A glutamate on an edge of the binding site's mixed acidic and greasy surface is where the binder's second and third helices both reach the target, the glycine cleavage system H protein from Ochrophyta. All structures and binding effects here are inferred by computation, not observed.

Target: MATVSFLARAATRRTFDKVVRSNQFASIGAARFASYFTPAHEYVKVEGNIGTCGITDFAQAALGDIVFVDLPEVGDSFDKGDSFGSVESVKAASDVYAPISGTVVEINDKLSDDPGLVNTQAEGEAWFIKIEMAESGDVDDLLGPDAYKEHCEKEAH

Starting minibinder: MSLEELKEAMREFKTSELKKAEDREQMKKVINEMFDEMEKDVKEEEERREMKKLRKELLREAFKPFYKRLKLRRKLRKKRRRRR

Structure prediction before any mutation:
Amino acid sequence: MATVSFLARAATRRTFDKVVRSNQFASIGAARFASYFTPAHEYVKVEGNIGTCGITDFAQAALGDIVFVDLPEVGDSFDKGDSFGSVESVKAASDVYAPISGTVVEINDKLSDDPGLVNTQAEGEAWFIKIEMAESGDVDDLLGPDAYKEHCEKEAH
Amino acid sequence: MSLEELKEAMREFKTSELKKAEDREQMKKVINEMFDEMEKDVKEEEERREMKKLRKELLREAFKPFYKRLKLRRKLRKKRRRRR
Repeated sequence: MATVSFLARAATRRTFDKVVRSNQFASIGAARFASYFTPAHEYVKVEGNIGTCGITDFAQAALGDIVFVDLPEVGDSFDKGDSFGSVESVKAASDVYAPISGTVVEINDKLSDDPGLVNTQAEGEAWFIKIEMAESGDVDDLLGPDAYKEHCEKEAH
Repeated sequence: MSLEELKEAMREFKTSELKKAEDREQMKKVINEMFDEMEKDVKEEEERREMKKLRKELLREAFKPFYKRLKLRRKLRKKRRRRR
């Protein structure tokens, strides 16, 4: 939490403007999935009982060039708030925390050979894990897109 | 600095300075300091992009053994907890 939040503060206005635009469009669409966020800049896109988790564009910009992504294995289970992996950049490293409880059903194998995909496709192709949700109510206290946008604005100060 | 000079500097760095690093944080620091110093003399954007790419490659190579051991430890812990 603190490490990712601290780096997000260092990554100021350019990252903020990009995140704000992206979140606004996602918030408007009645998409097939719902997007939720943590204050530590993780996301989960929920479709049915499967949550696709990763880090936001705000987080990747704050971390800088990503050189390694350490992910769990299929079958691993986590409680909401547990560290499920980590990200190593040129300048920093950060734990990544599970936005929801559940069991990992898929990991993104692309990130082993191409961790820089996180820098260009954080909220698209560079998802980290897919979790089968243990508790559907886990998203109730997560930030929606608009609340996350406001969170990022406050951290820019 | 030419690309060939950079590649030679990287080879010498790997065999001397990188071997002296005692842990992951020191290894990262030493690599970053080398590239920060070398980038002071770079004027062209194409060379700057190439140096950025090389810095990432060296960091990946340096950290690969660490993450390989970490994954192995996780697998061994799972076997222990699972019980036969």

That glutamate is the target's Glu88. It forms salt bridges with binder Arg24 and Lys28 on helix 2 and a hydrogen bond with Tyr67 on helix 3. Helix 3 also covers the target's Val67, Phe68 and Val90, and pairs basic side chains with its Asp65, Asp70, Glu73 and Asp76. All substitutions are in the binder, and each mutant is compared with the incumbent, the best design so far.

R60S shortens a helix 3 arginine that hydrogen bonds to the backbone of target Val67 and Ser112 and rests against Val67 and Pro115. The mutant's predicted binding outperforms the start, making it the incumbent. Ser60 keeps only the Val67 backbone bond. A small residue may let the helix settle more comfortably, but the contacts alone don't explain the gain.

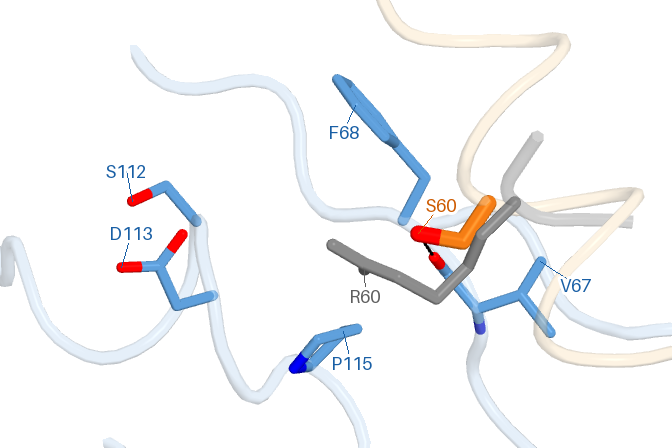
R60S, with the old side chain gray, the new one orange, and target residues including Val67, Ser112 and Pro115 blue. Each close-up shows one of several predicted models, with close polar atoms joined by dashes; the description keeps to bonds found in a majority of the models.

K56Y/F63K/R74K/K75I changes helix 3, where Lys56 lies against target Asp65 and Val67, Phe63 covers Val67, Phe68 and Glu88, and Arg74 and Lys75 pair with target Asp70 and Glu73. With these in place, the binder is predicted to fall far below the incumbent, and no reliable pose emerges. A charge on the hydrophobic patch or a bulky ring at 56 could be responsible; neither is isolated.

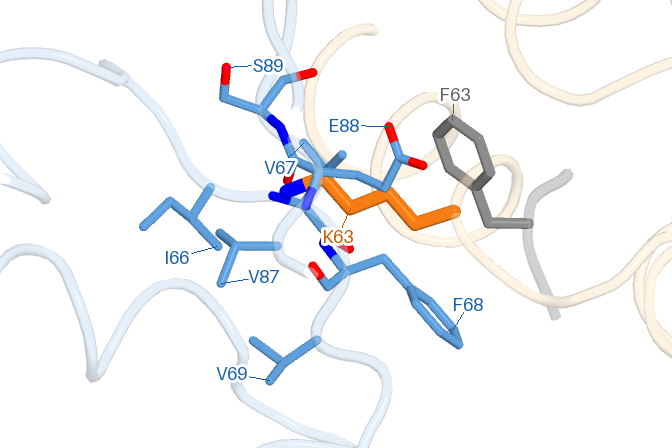
F63K overlaid on the earlier pose, near target Val67, Phe68 and Glu88.

N32H replaces a helix 2 asparagine that hydrogen bonds to the backbone of target Val90. The binder is now expected to bind less readily. His32 keeps that bond and adds packing against Val90, but binder Arg24 stops packing against target Glu88. The larger ring may nudge helix 2 out of position.

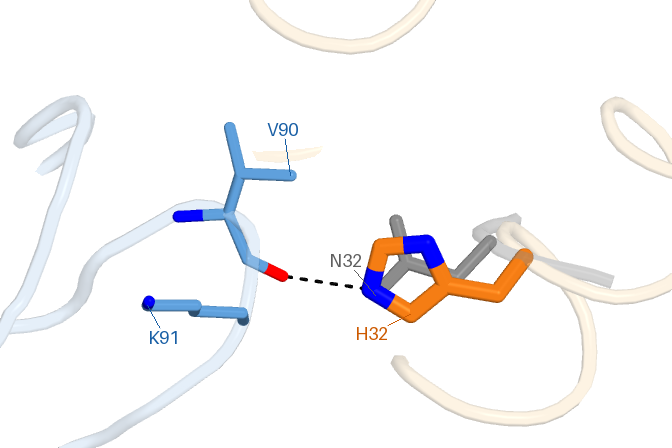
N32H beside target Val90 and Lys91.

K78N removes a salt bridge between the far end of helix 3 and target Asp76. The computed outcome is essentially no change, so the incumbent stays. Asn78 only grazes Asp76, which suggests this peripheral ion pair is worth little.

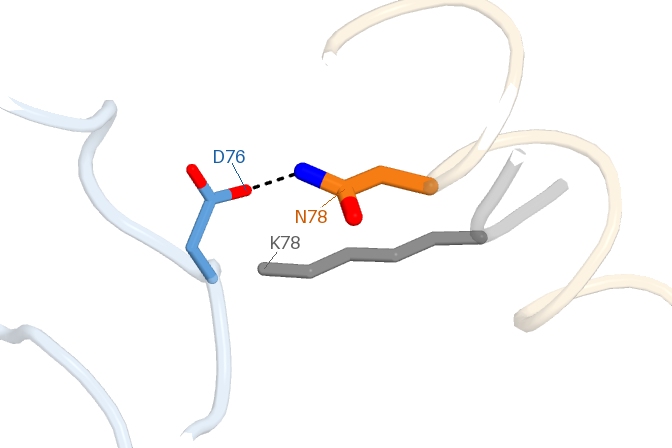
K78N near target Asp76, with the old binder overlaid on the new pose.

K28V/K52V/R55H/K71T involves both contact helices. Binder Lys28 pairs with target Glu88 and bonds to the backbone of Ser89 and Ala92. On helix 3, Lys52 pairs with target Asp65, Arg55 leans on target Val90, and Lys71 bonds to the backbone of target Leu71. This mutant's modelled binding badly underperforms the incumbent, with no dependable placement. Losing so much polar anchoring at once is a plausible cause.

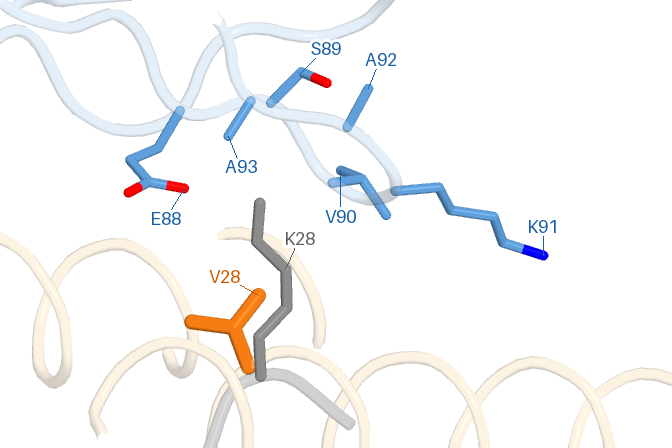
K28V superimposed on the earlier pose, by target Glu88, Ser89 and Ala92.

P65G swaps a helix 3 proline that has no lasting contact with the target. With it in place, the binder is predicted to outperform the incumbent, and the substitution is carried forward. Gly65 makes no lasting contact either, and binder Arg24 loses its packing against target Glu88, so the contacts offer no explanation. Proline lacks the amide hydrogen a helix needs, and removing it may relieve a distortion between binder Phe63 and Tyr67.

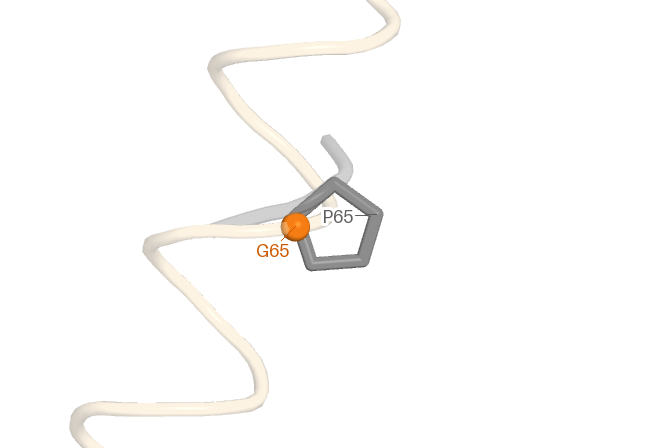
P65G, with no target residue near enough to draw.

Y67F removes the hydroxyl from a tyrosine that lies against target Phe68, Asp70 and Glu88 and hydrogen bonds to Glu88. The binder is expected to bind as before, and Tyr67 stays. Phe67 loses Glu88 but still meets Phe68 and Asp70, so the ring probably matters more than the hydroxyl.

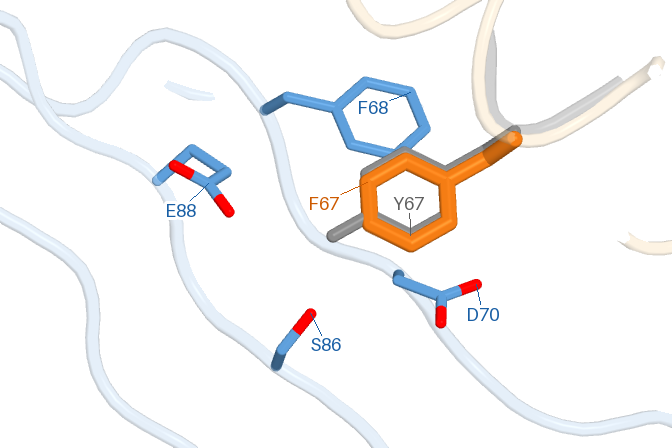
Y67F among target Phe68, Asp70, Ser86 and Glu88.

E61A trims a helix 3 glutamate with no stable target partner. The predicted effect on engagement is negligible, and it is not kept. Ala61 has no partner either, and simply removing a negative charge seems not to help, even opposite an acidic site.

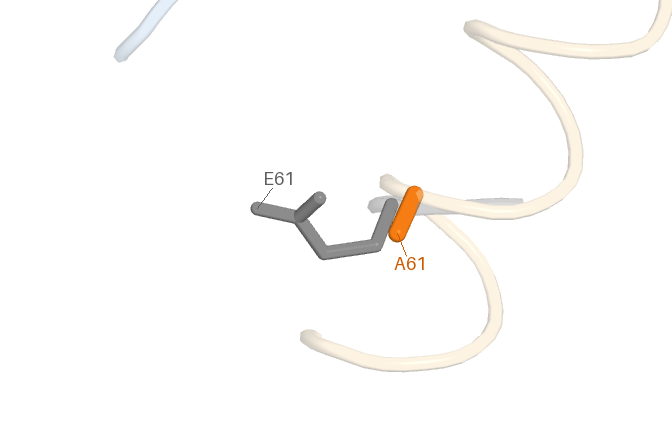
E61A, with no target residue within drawing range.

R24K/K56Y/Y67I/K71N alters binder Arg24, Lys56 and Lys71, which pair with target Glu88, Asp65 and Asp70 respectively, along with the ring over target Phe68. The mutant's predicted binding falls far short of the incumbent's, and its pose is uncertain. K56Y recurs from an earlier heavy loss, which makes it a suspect, but other substitutions accompany it both times.

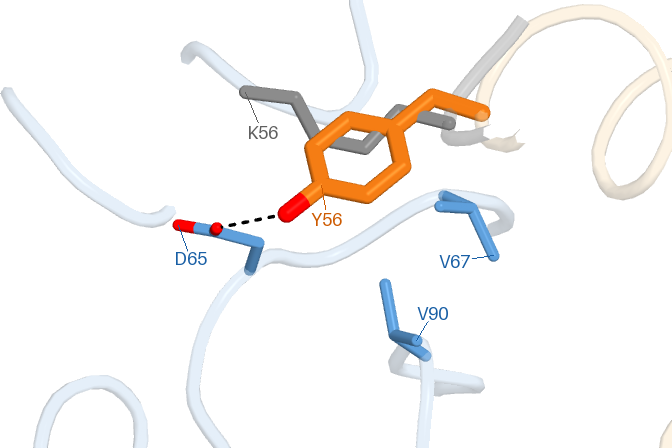
K56Y near target Asp65, Val67 and Val90.

Y67K puts a flexible cation where the tyrosine meets target Phe68, Asp70 and Glu88. With it in place, the modelled binder underperforms the incumbent. Lys67 still touches Phe68 and Asp70, pairs with Asp70 and bonds to the backbone of target Leu71. However, binder Lys71 loses those same polar contacts, and binder Lys75 loses target Glu73. The new lysine apparently takes over a neighbour's job while giving up the ring's.

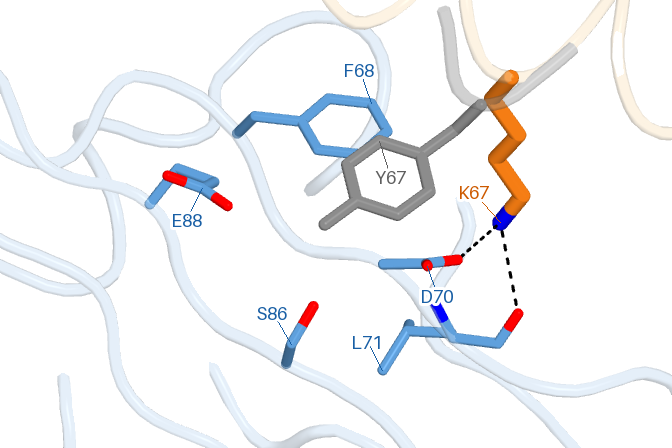
Y67K with target Phe68, Asp70, Leu71 and Glu88.

E5D shortens a helix 1 glutamate that sits off the interface. The binder is predicted to bind as before, and the incumbent stands. Asp5 keeps the charge and likewise finds no target partner.

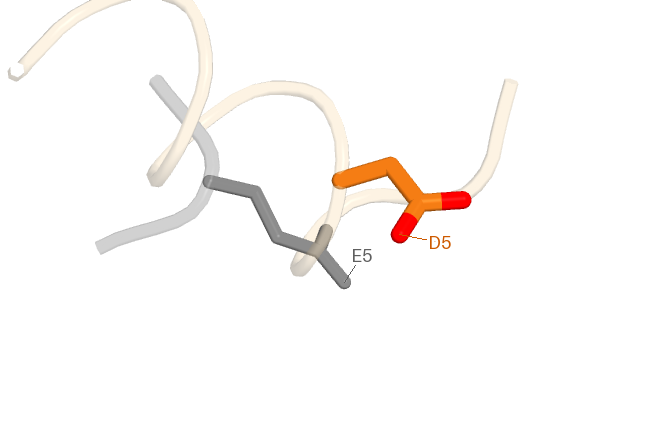
E5D, with no target residue close enough to show.

F63A removes the helix 3 ring covering target Val67, Phe68 and Glu88. The computed outcome is about the same, so Phe63 remains. Ala63 touches only Phe68, while binder Arg24 regains packing against Glu88 and binder Lys75 loses target Glu73. Either the rearrangement compensates or the ring contributes less than its central position suggests.

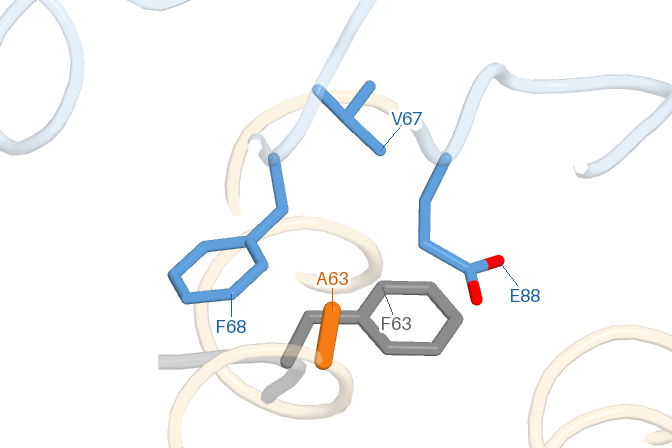
F63A facing target Val67, Phe68 and Glu88.

K71E reverses the charge of a lysine that pairs with target Asp70 and bonds to the backbone of target Leu71. This mutant's predicted binding underperforms the incumbent. Glu71 makes neither contact and sits near target Glu73, so lost attraction and added repulsion probably both count.

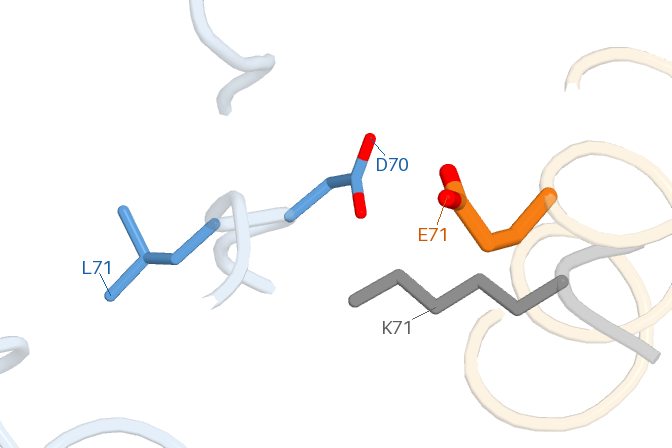
K71E beside target Asp70 and Leu71.

R24K/K28R/D41Q/K75R exchanges the basic residues paired with target Glu88, including Lys28 with its backbone bonds. It also changes binder Asp41, which has no regular contact, and Lys75, paired with target Glu73. With this set in place, the binder is predicted to outperform the incumbent and replaces it.

Arg28 keeps the salt bridge and the bonds to target Ser89 and Ala92, and adds packing against target Lys91 and Ala92. Lys24 both pairs with and lies against Glu88. Meanwhile Arg75 lets go of Glu73, and binder Glu25 ends up near the like-charged Glu88. The broad guanidinium at 28 is an appealing explanation, but no mutant tests it alone.

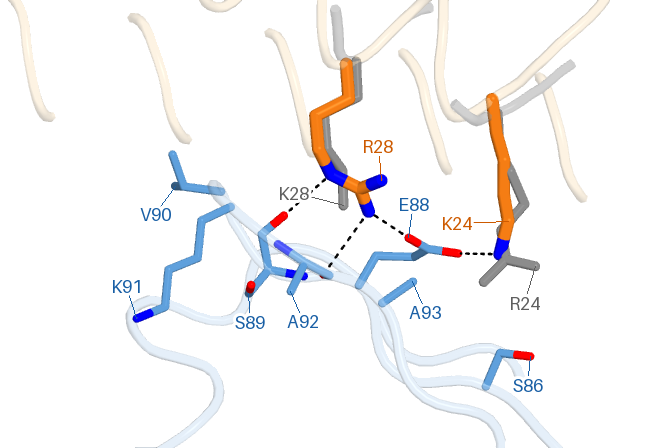
K28R and R24K by target Glu88, Ser89, Lys91 and Ala92.

E17G removes a helix 1 side chain with no persistent target contact. The binder is expected to bind much as before, and the substitution is left behind. Gly17 also stays off the target, and any cost to helix stability doesn't show in this comparison.

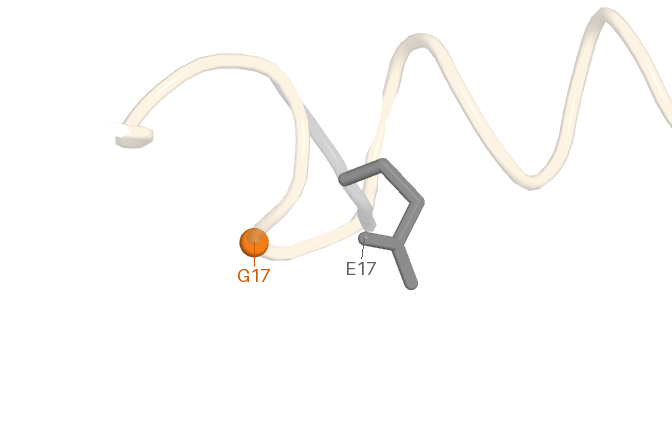
E17G, with no target residue near enough to appear.

Y67K comes up again on the new incumbent, where the tyrosine touches target Ser86 as well as Phe68, Asp70 and Glu88. The predicted outcome is a loss. Lys67 again takes the bonds to target Asp70 and Leu71 from binder Lys71, which this time moves to target Glu73. That replacement salt bridge apparently doesn't pay for the missing ring.

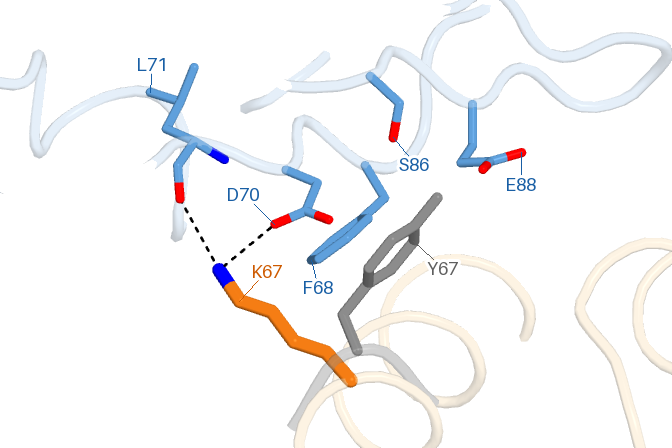
Y67K amid target Phe68, Asp70, Leu71, Ser86 and Glu88.

R28L/K56H/K64V/K71M replaces the arginine at target Glu88 and the lysines at target Asp65, Phe68 and Asp70, respectively. The mutant's computed binding is far below the incumbent's, with no trustworthy pose. Leucine and methionine offer bulk without salt bridges, and histidine is mostly neutral, so lost charge pairing is the likely cause, though the blame can't be divided.

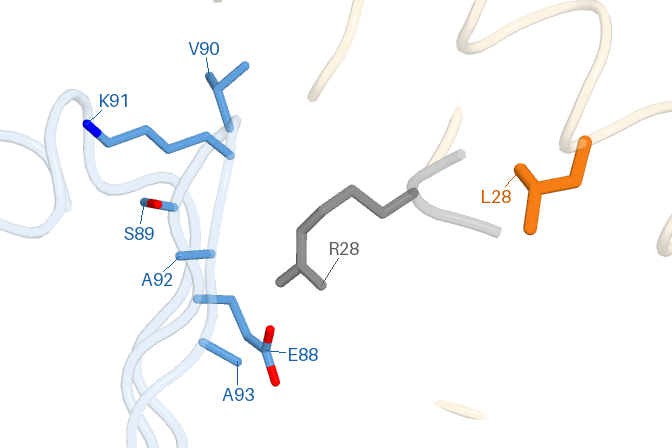
R28L placed on the earlier pose, near target Glu88, Ser89, Lys91 and Ala92.

L6F/K7R/S60R/R75K changes the serine that touches target Val67 and bonds to its backbone, plus residues on helices 1 and 3 without settled contacts. With these in place, the binder is predicted to match the incumbent, which stays. Arg60 lies against target Val67 and Pro115, bonds to the Ser112 backbone and pairs with Asp113, but lacks the Val67 backbone bond. The other new residues stay out of contact. Serine's earlier advantage may therefore depend on context, or be masked by the accompanying substitutions.

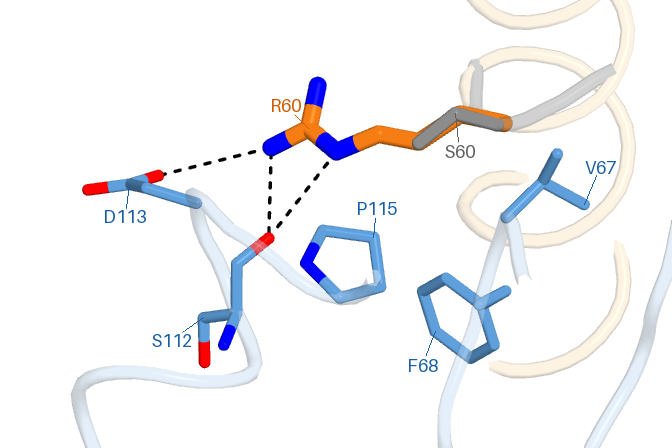
S60R near target Val67, Ser112, Asp113 and Pro115.

The best design overall is R24K/K28R/D41Q/R60S/P65G/K75R, predicted to bind far better than the start, with a confidently modelled interface.

Its sequence: MSLEELKEAMREFKTSELKKAEDKEQMRKVINEMFDEMEKQVKEEEERREMKKLRKELLSEAFKGFYKRLKLRRRLRKKRRRRR

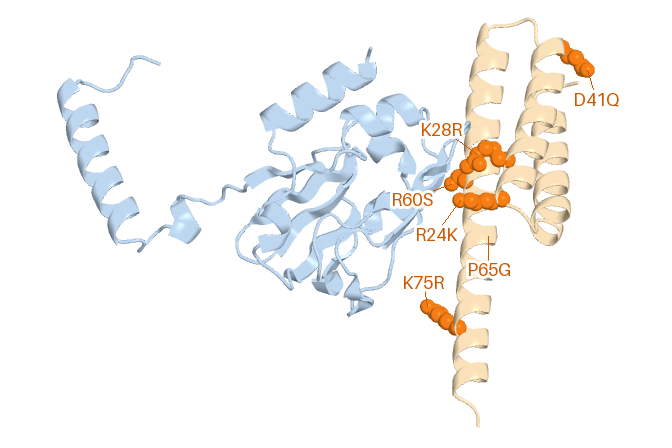
The whole final complex, with the target pale blue, the binder pale orange and side chains that differ from the start as orange spheres.

For this target, the predictions favor well-placed positive charges around a modest hydrophobic patch. On helix 2, that means basic residues at 24 and 28 facing target Glu88, with lysine and arginine the best pairing seen, and asparagine over histidine at 32 for the target's Val90 backbone. On helix 3, they favor Lys71 for target Asp70 and Leu71, and an aromatic ring at 67 over target Phe68. The best design also retains Lys56 at target Asp65 and Leu59 on target Val67 and Val90, though neither is tested alone. Serine suffices at 60, glycine beats proline at 65, and position 63 tolerates alanine.

The predictions disfavor an acid at 71, a lysine at 67 that competes for its neighbour's partners, and stripping several interface cations at once. Changes on helix 1 or at the outlying Lys78 make little computed difference.